Scientist: The target is a BrnT family toxin from Betaproteobacteria, and the binder is a nanobody.

Target sequence: MKYEFDPVKNASNIIKHGLSLEDAQWLEWETAYILEDTRKAYPERRYQALGLIEERLHMLVFCMPDSQTIRVISLRKANRREVKIYAENS

Starting nanobody: EVQLVESGGGLVQPGGSLTLSCAASGFTLDGKFTAWYRQAPGKKRELVAGIILDIMTYYMDSVKGRFTISRDNAKNSVYLQMNSLRAEDTAVYYCATTISRSWAASKNEAHYDLWGQGTLVTVSS

This is the structural model for those sequences.
Amino acid sequence: MKYEFDPVKNASNIIKHGLSLEDAQWLEWETAYILEDTRKAYPERRYQALGLIEERLHMLVFCMPDSQTIRVISLRKANRREVKIYAENS
Amino acid sequence: EVQLVESGGGLVQPGGSLTLSCAASGFTLDGKFTAWYRQAPGKKRELVAGIILDIMTYYMDSVKGRFTISRDNAKNSVYLQMNSLRAEDTAVYYCATTISRSWAASKNEAHYDLWGQGTLVTVSS
Repeated sequence: MKYEFDPVKNASNIIKHGLSLEDAQWLEWETAYILEDTRKAYPERRYQALGLIEERLHMLVFCMPDSQTIRVISLRKANRREVKIYAENS
Repeated sequence: EVQLVESGGGLVQPGGSLTLSCAASGFTLDGKFTAWYRQAPGKKRELVAGIILDIMTYYMDSVKGRFTISRDNAKNSVYLQMNSLRAEDTAVYYCATTISRSWAASKNEAHYDLWGQGTLVTVSS
């Protein structure tokens, strides 16, 4: 599994959320909750994942340019509503 | 009507190999969580391997390095290649997918809401 991101998006994510998009590679996929993002007609399929990074729940937005690549779009700590969703569905 | 249909089970000697297939109809597997579960007589059903988004795979510890899960979107099918089979691998193998949930976790059995009928794998001399 290969992770990639736009350096401009990474700089923006650090400013907005204090996190590098590089950290997405440590997300625990086996316990992650995933939802396809159909809120907009994106040019590519996008997904949201609620997953643990070092025991903290995070929200990852990503797409898959191919079957071996995750393109990371944004990464932040989960908010209270998202933590509640994760806890109630565990 | 949505279905999952497993095939490829059978009798095999220890150290042998089998390929299990799971064909989906009435919906597409692309974008879904799909997993293989197994249940041996008198035991709880257990997660064997799963696939998220075609390329994110996970395995139970006892099958790592021996089993490989894959998906073929063109055939709308998921496969389990089982190598170096052991007597302990004897079980009914089930294919399962998450079809009706908005949010799903790959390891939560209750989130898998569509299941196949199962295919029997017997590993014996």

Where do they meet?

Colleague: Mainly along the target strand carrying Y33, I34 and L35, its neighbouring strands, and the helix residues W29 and E30. The nanobody approaches chiefly with CDR2 and CDR3. Numbering is sequential along each chain, not an antibody scheme. Nothing here is measured; all structures and effects on binding are a model's predictions.

Scientist: The first trial is I55Q, in CDR2. What happens?

Colleague: The model finds it about as likely to bind as the start, which remains our baseline, the best design so far. Isoleucine lies against target M1, M64, S67 and Q68, while glutamine keeps only S67. That suggests the isoleucine's nonpolar contacts add little.

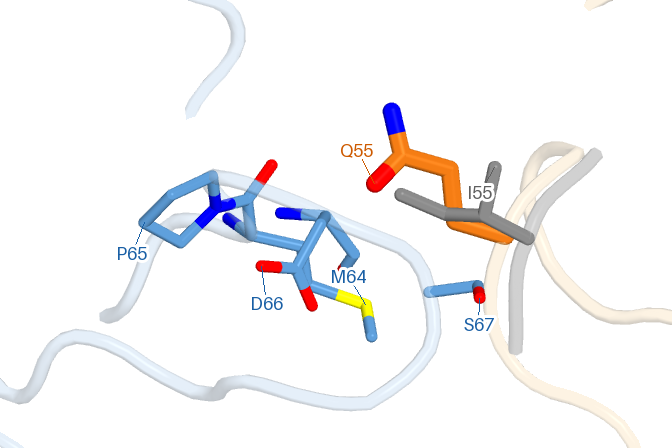
I55Q near target M64, D66 and S67, with the old binder laid onto the new pose, the old side chain gray, the new one orange and target residues blue. Each close-up shows one of several predicted models, with close polar atoms joined by dashes; a bond that most other predictions lack is treated as absent in the text.

Scientist: And A105S, in CDR3?

Colleague: It is more likely to bind, by the model, and becomes the baseline. Both side chains rest on target Y33, so the local contact doesn't explain the gain. Over in CDR2, binder D54 picks up target M64 and S67, and binder I55 trades target S67 for W29.

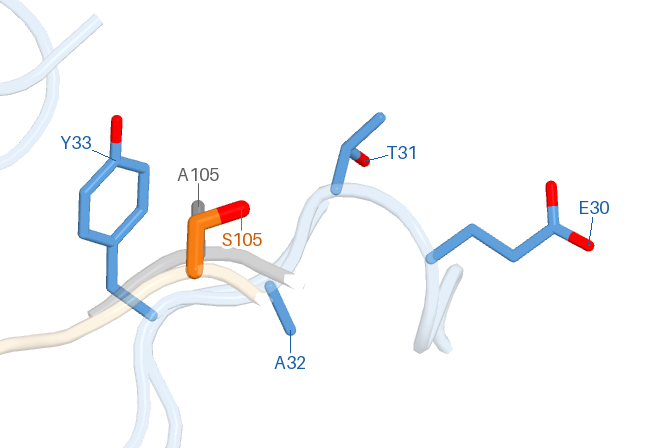
A105S with target E30, T31, A32 and Y33.

Scientist: What does N108F do, further along CDR3?

Colleague: It lowers the predicted likelihood of binding, so asparagine stays. N108 hydrogen-bonds to the backbone of target N89, which a phenyl ring cannot do. Losing that bond may be the cost, but the variant has no reliable placement to confirm it.

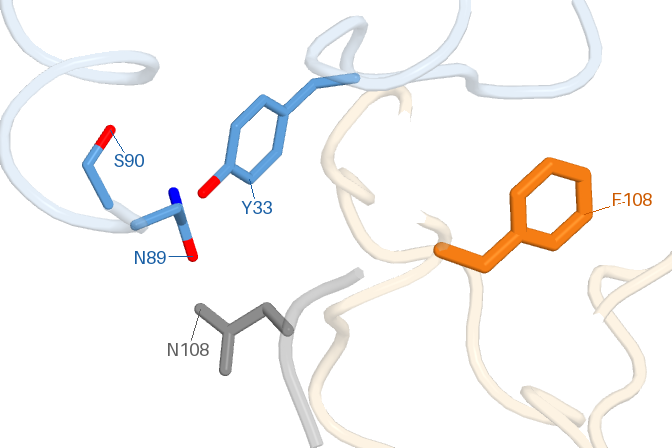
N108F laid onto the earlier design's pose, beside target Y33, N89 and S90.

Scientist: How about S106V, in the same loop?

Colleague: The model rates it more likely to bind, and it carries forward. Serine's hydrogen bond to the backbone of target E30 gives way to valine nestling against that residue. Binder S105 gains a hydrogen bond to the target's A32 backbone, and N108 one to target Y33. Branched valine may steady the loop, outweighing the loss of binder D30's salt bridge to target R45 and W103's contact with target A49.

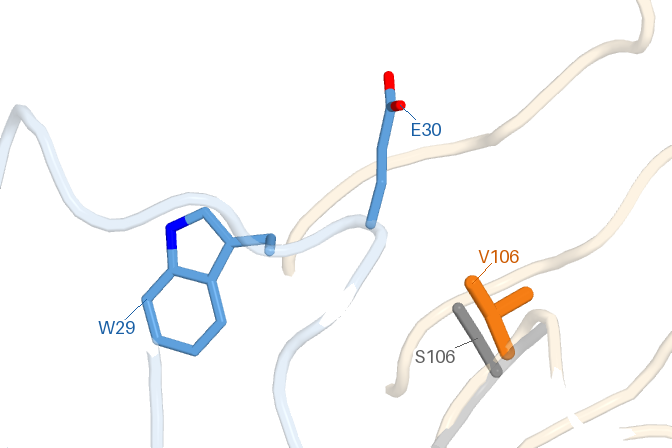
S106V beside target W29 and E30.

Scientist: Next is W103V, also in CDR3.

Colleague: Binding becomes far less likely in the prediction, and tryptophan stays. Its broad ring reaches target Y33, I34, L35, Q48, L50 and I85, whereas valine reaches only Y33 and L35. Binder H111 also loses its hydrogen bond to target N89. Valine is probably too small to cover this largely hydrophobic patch.

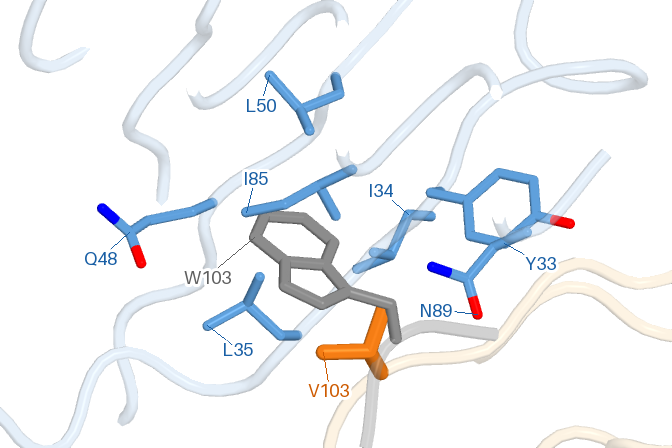
W103V among target Y33, I34, L35, Q48, L50 and I85.

Scientist: What about L53K, in CDR2?

Colleague: That variant is far less likely to bind, by the model, and is dropped. Leucine sits against target I34 and Y47. The lysine variant cannot be placed with confidence, but putting a charge against those largely nonpolar side chains is a plausible penalty.

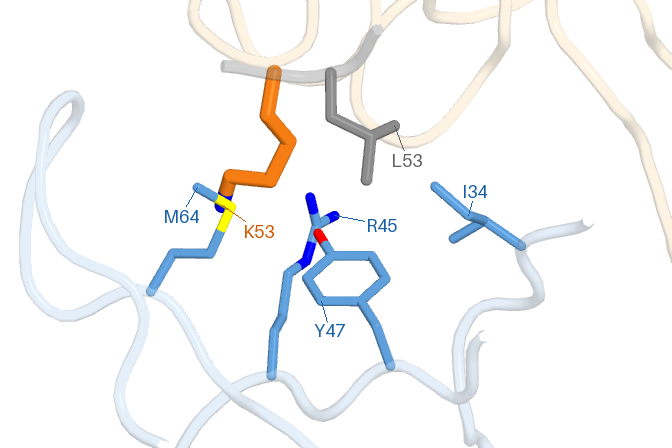
L53K with target I34, R45, Y47 and M64.

Scientist: Suppose we combine V106L and K107H in CDR3.

Colleague: The modelled chance of binding falls sharply, so neither is kept. Leucine loses valine's steady contact with target E30. Histidine still touches E30 but, being mostly uncharged, lacks lysine's salt bridge. Elsewhere, binder D30 regains target R45, I52 moves from target W29 to I34, and D54 from target M64 and S67 to R45. The lost charge pair is a reasonable suspect, though this trial doesn't separate the substitutions.

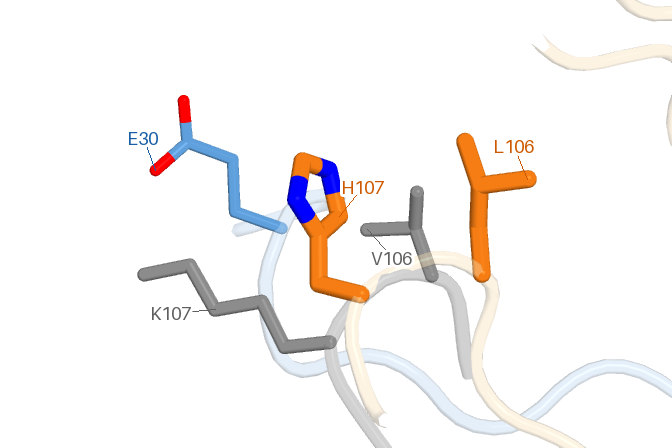
V106L and K107H around target E30.

Scientist: What comes of I55G, in CDR2?

Colleague: A design more likely to bind, according to the model, and a new baseline. Isoleucine here contacts target W29, F62, M64 and I70, while glycine only grazes S67. However, binder L53 gains target F62 and M64, and D30 recovers its salt bridge with target R45, although I52 loses target W29 and D54 loses target S67. Less bulk may let the neighbouring leucine settle in.

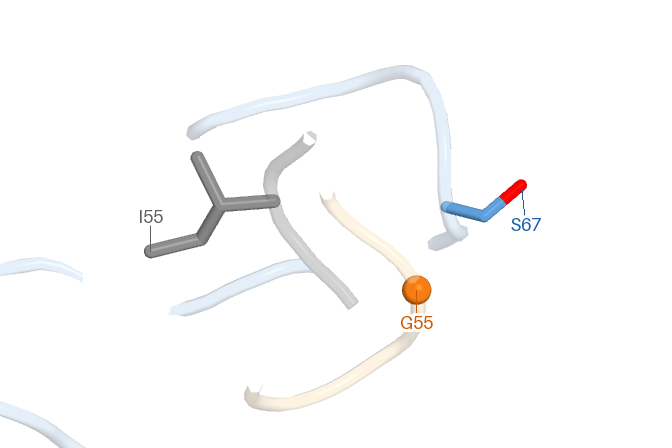
I55G near target S67, with the old binder laid onto the new pose.

Scientist: And G31M in CDR1 together with S102G in CDR3?

Colleague: The pair is less likely to bind, by the model, and the baseline holds. Methionine leans on target R45 and Y47, which glycine hardly reaches. Position 102 skims target I34 and L35 either way, and binder S105 loses a hydrogen bond to the target's E30 backbone. Crowding in CDR1 or a looser CDR3 could be responsible.

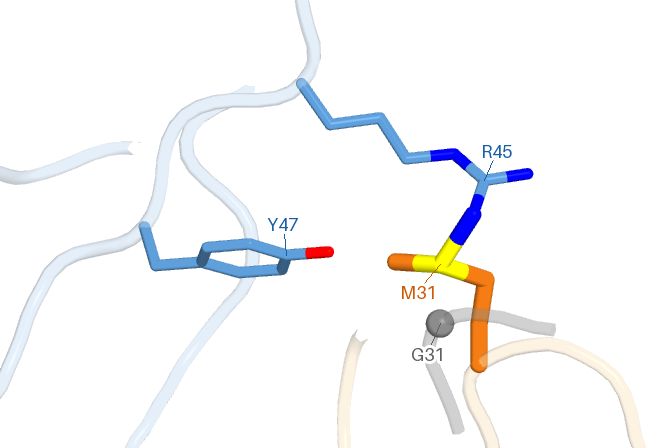
G31M beside target R45 and Y47.

Scientist: How do R101N and H111S fare together in CDR3?

Colleague: They raise the predicted likelihood of binding, and both join the baseline. Arginine only brushes target L35, E36 and T38, whereas the shorter asparagine hydrogen-bonds to T38. Serine gives up histidine's contacts with target Y33 and N89, including the hydrogen bond to N89. The new bond may outweigh those losses, but neither substitution can take the credit alone.

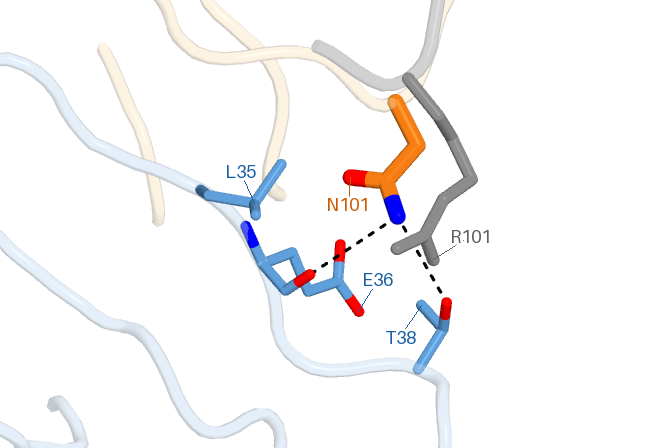
R101N with target L35, E36 and T38.

Scientist: What about S102T, next to that asparagine?

Colleague: The model sees no real change, so serine stays. Both residues make only glancing contact with target I34 and L35, and the extra methyl group seems to find nothing useful.

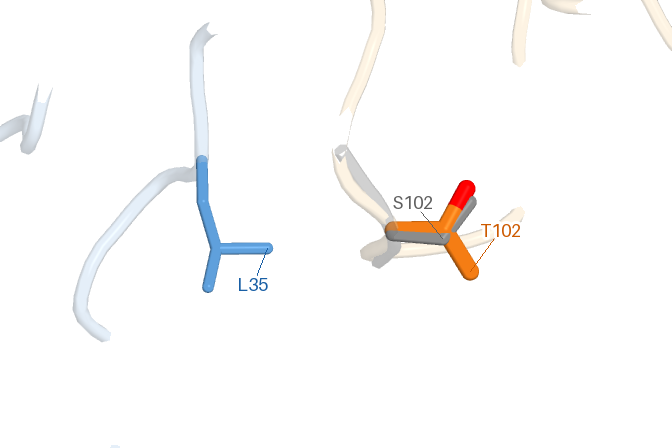
S102T beside target L35.

Scientist: And I52L, in CDR2?

Colleague: It is about as likely to bind, by the model, and isn't adopted. Either isomer just grazes target I34. Binder Y58 loses target W29 and S105 its bond to the target's E30 backbone, apparently at little cost.

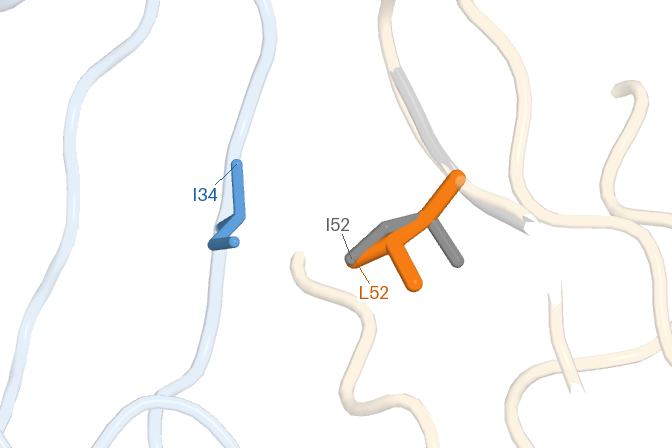
I52L beside target I34.

Scientist: What does G55T do in that loop?

Colleague: Predicted binding stays level, and glycine remains. Where glycine scarcely meets target S67, threonine hydrogen-bonds to its backbone and touches M1 and M64. Binder I52 gains target W29, but D54 loses its salt bridge to target R45 and its hydrogen bond and packing with Y47. The gains and losses may cancel, so glycine isn't the only workable choice.

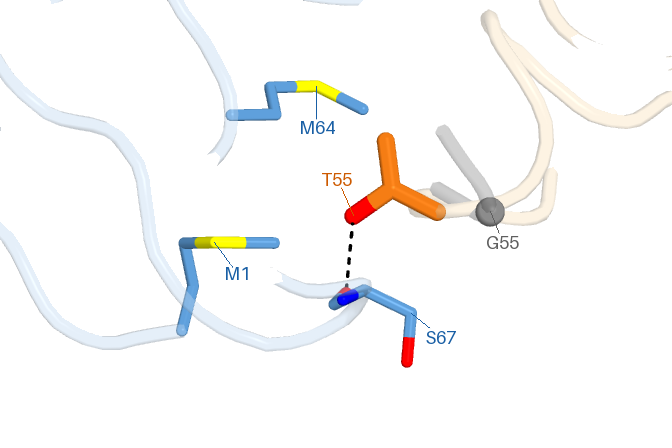
G55T with target M1, M64 and S67.

Scientist: Now take M56P in CDR2 with A104P in CDR3.

Colleague: The model makes that design far less likely to bind, so both are discarded. In the baseline, M56 fits against target M1, W29 and M64, and A104 forms a backbone-to-backbone hydrogen bond with target I34. The variant yields no trustworthy pose. Proline restricts the backbone and has no amide hydrogen to donate, so either substitution could disrupt its loop.

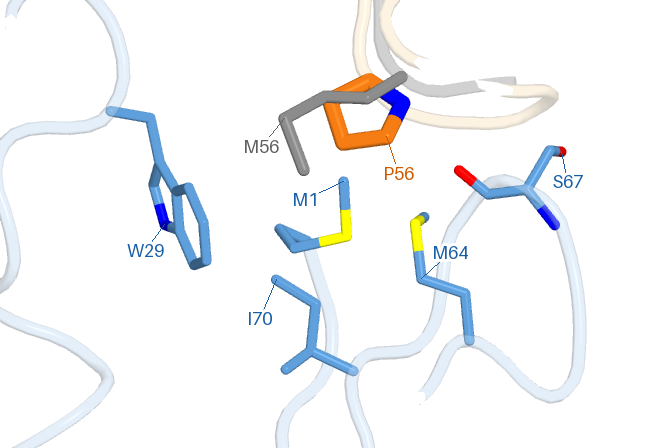
M56P laid onto the earlier design's pose, among target M1, W29, M64 and I70.

Scientist: How does G31H do, alone in CDR1?

Colleague: The computed chance of binding is much the same, and glycine is retained. Glycine's faint contact with target E36, R45 and Y47 gives way to histidine's hydrogen bonds with R45 and Y47. But binder D30 and D54 lose their salt bridges to R45, and D54 its packing against Y47. Histidine seems to compete for partners already engaged.

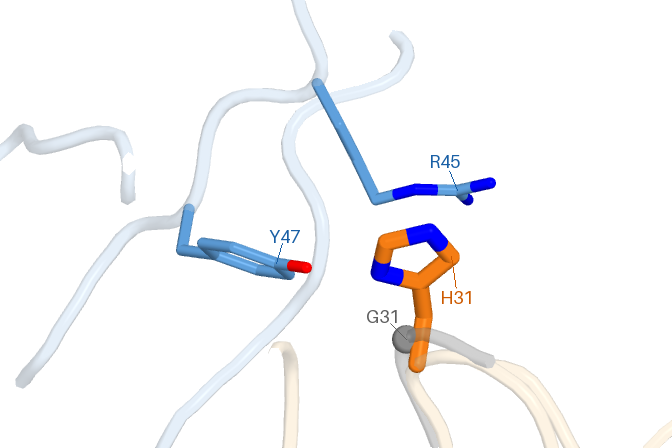
G31H beside target R45 and Y47.

Scientist: What about Y58W in CDR2 with V106L in CDR3?

Colleague: Neither more nor less likely to bind, by the model, so the baseline stands. Tyrosine lies against target W29 and E30, while tryptophan merely brushes E30. Leucine keeps valine's contact with E30, and binder K107 adds a backbone hydrogen bond to it. Leucine is tolerated here, which points toward K107H in the earlier pair without isolating it.

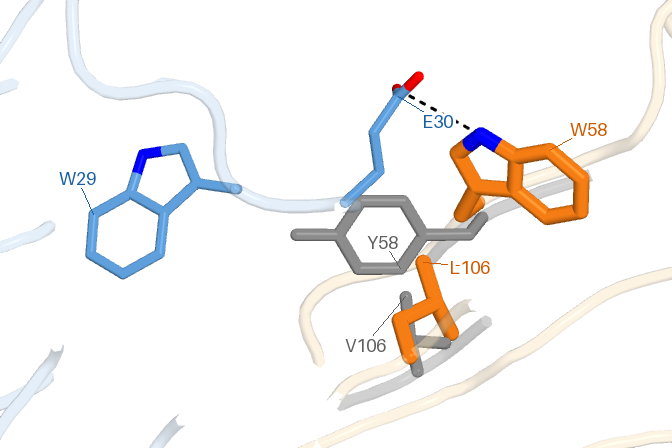
Y58W and V106L with target W29 and E30.

Scientist: And Y58H by itself?

Colleague: The predicted likelihood hardly moves, and tyrosine stays. The smaller ring keeps target E30 but loses W29, suggesting that this contact with W29 is dispensable.

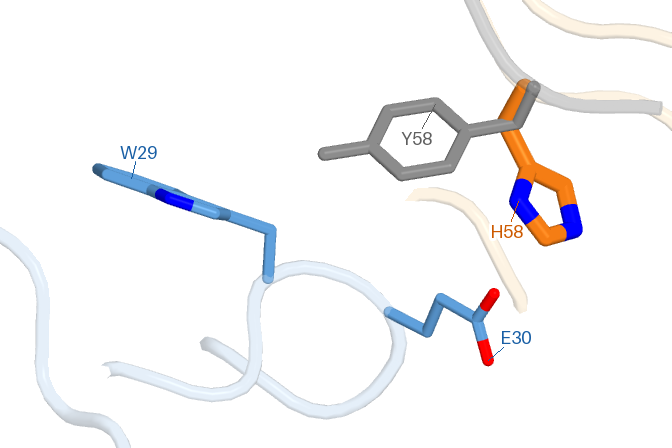
Y58H beside target W29 and E30.

Scientist: Which design is best overall?

Colleague: The one carrying I55G, R101N, A105S, S106V and H111S. By the model, it is far more likely to bind than the start, and its interface is predicted with confidence.

Final nanobody: EVQLVESGGGLVQPGGSLTLSCAASGFTLDGKFTAWYRQAPGKKRELVAGIILDGMTYYMDSVKGRFTISRDNAKNSVYLQMNSLRAEDTAVYYCATTISNSWASVKNEASYDLWGQGTLVTVSS

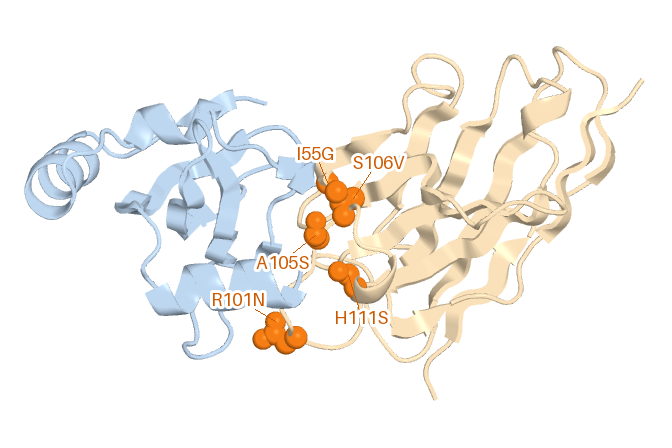
The whole final complex, with the target pale blue, the binder pale orange and side chains that differ from the start as orange spheres.

Scientist: So what does this target want from a binder?

Colleague: The predictions favor hydrophobic anchors: a large aromatic at binder position 103 over the target patch around Y33, L35 and L50, and leucine at 53 against target I34, Y47, F62 and M64. Around them, they favor serine at 105, valine at 106, a small residue such as glycine or threonine at 55, and asparagine at 108 to reach the target's N89 backbone.

With less certainty, since the evidence comes from paired substitutions, they favor keeping the binder's M56, A104's backbone bond to target I34 and K107's charge beside target E30, and combining N101 with S111. Binder positions 52, 58 and 102 tolerate similar side chains. The changes to avoid are shrinking 103, putting a positive charge at 53, placing phenylalanine at 108, and introducing prolines at 56 and 104 together. Extra contacts that displace existing ones, as around target R45, bring no predicted gain.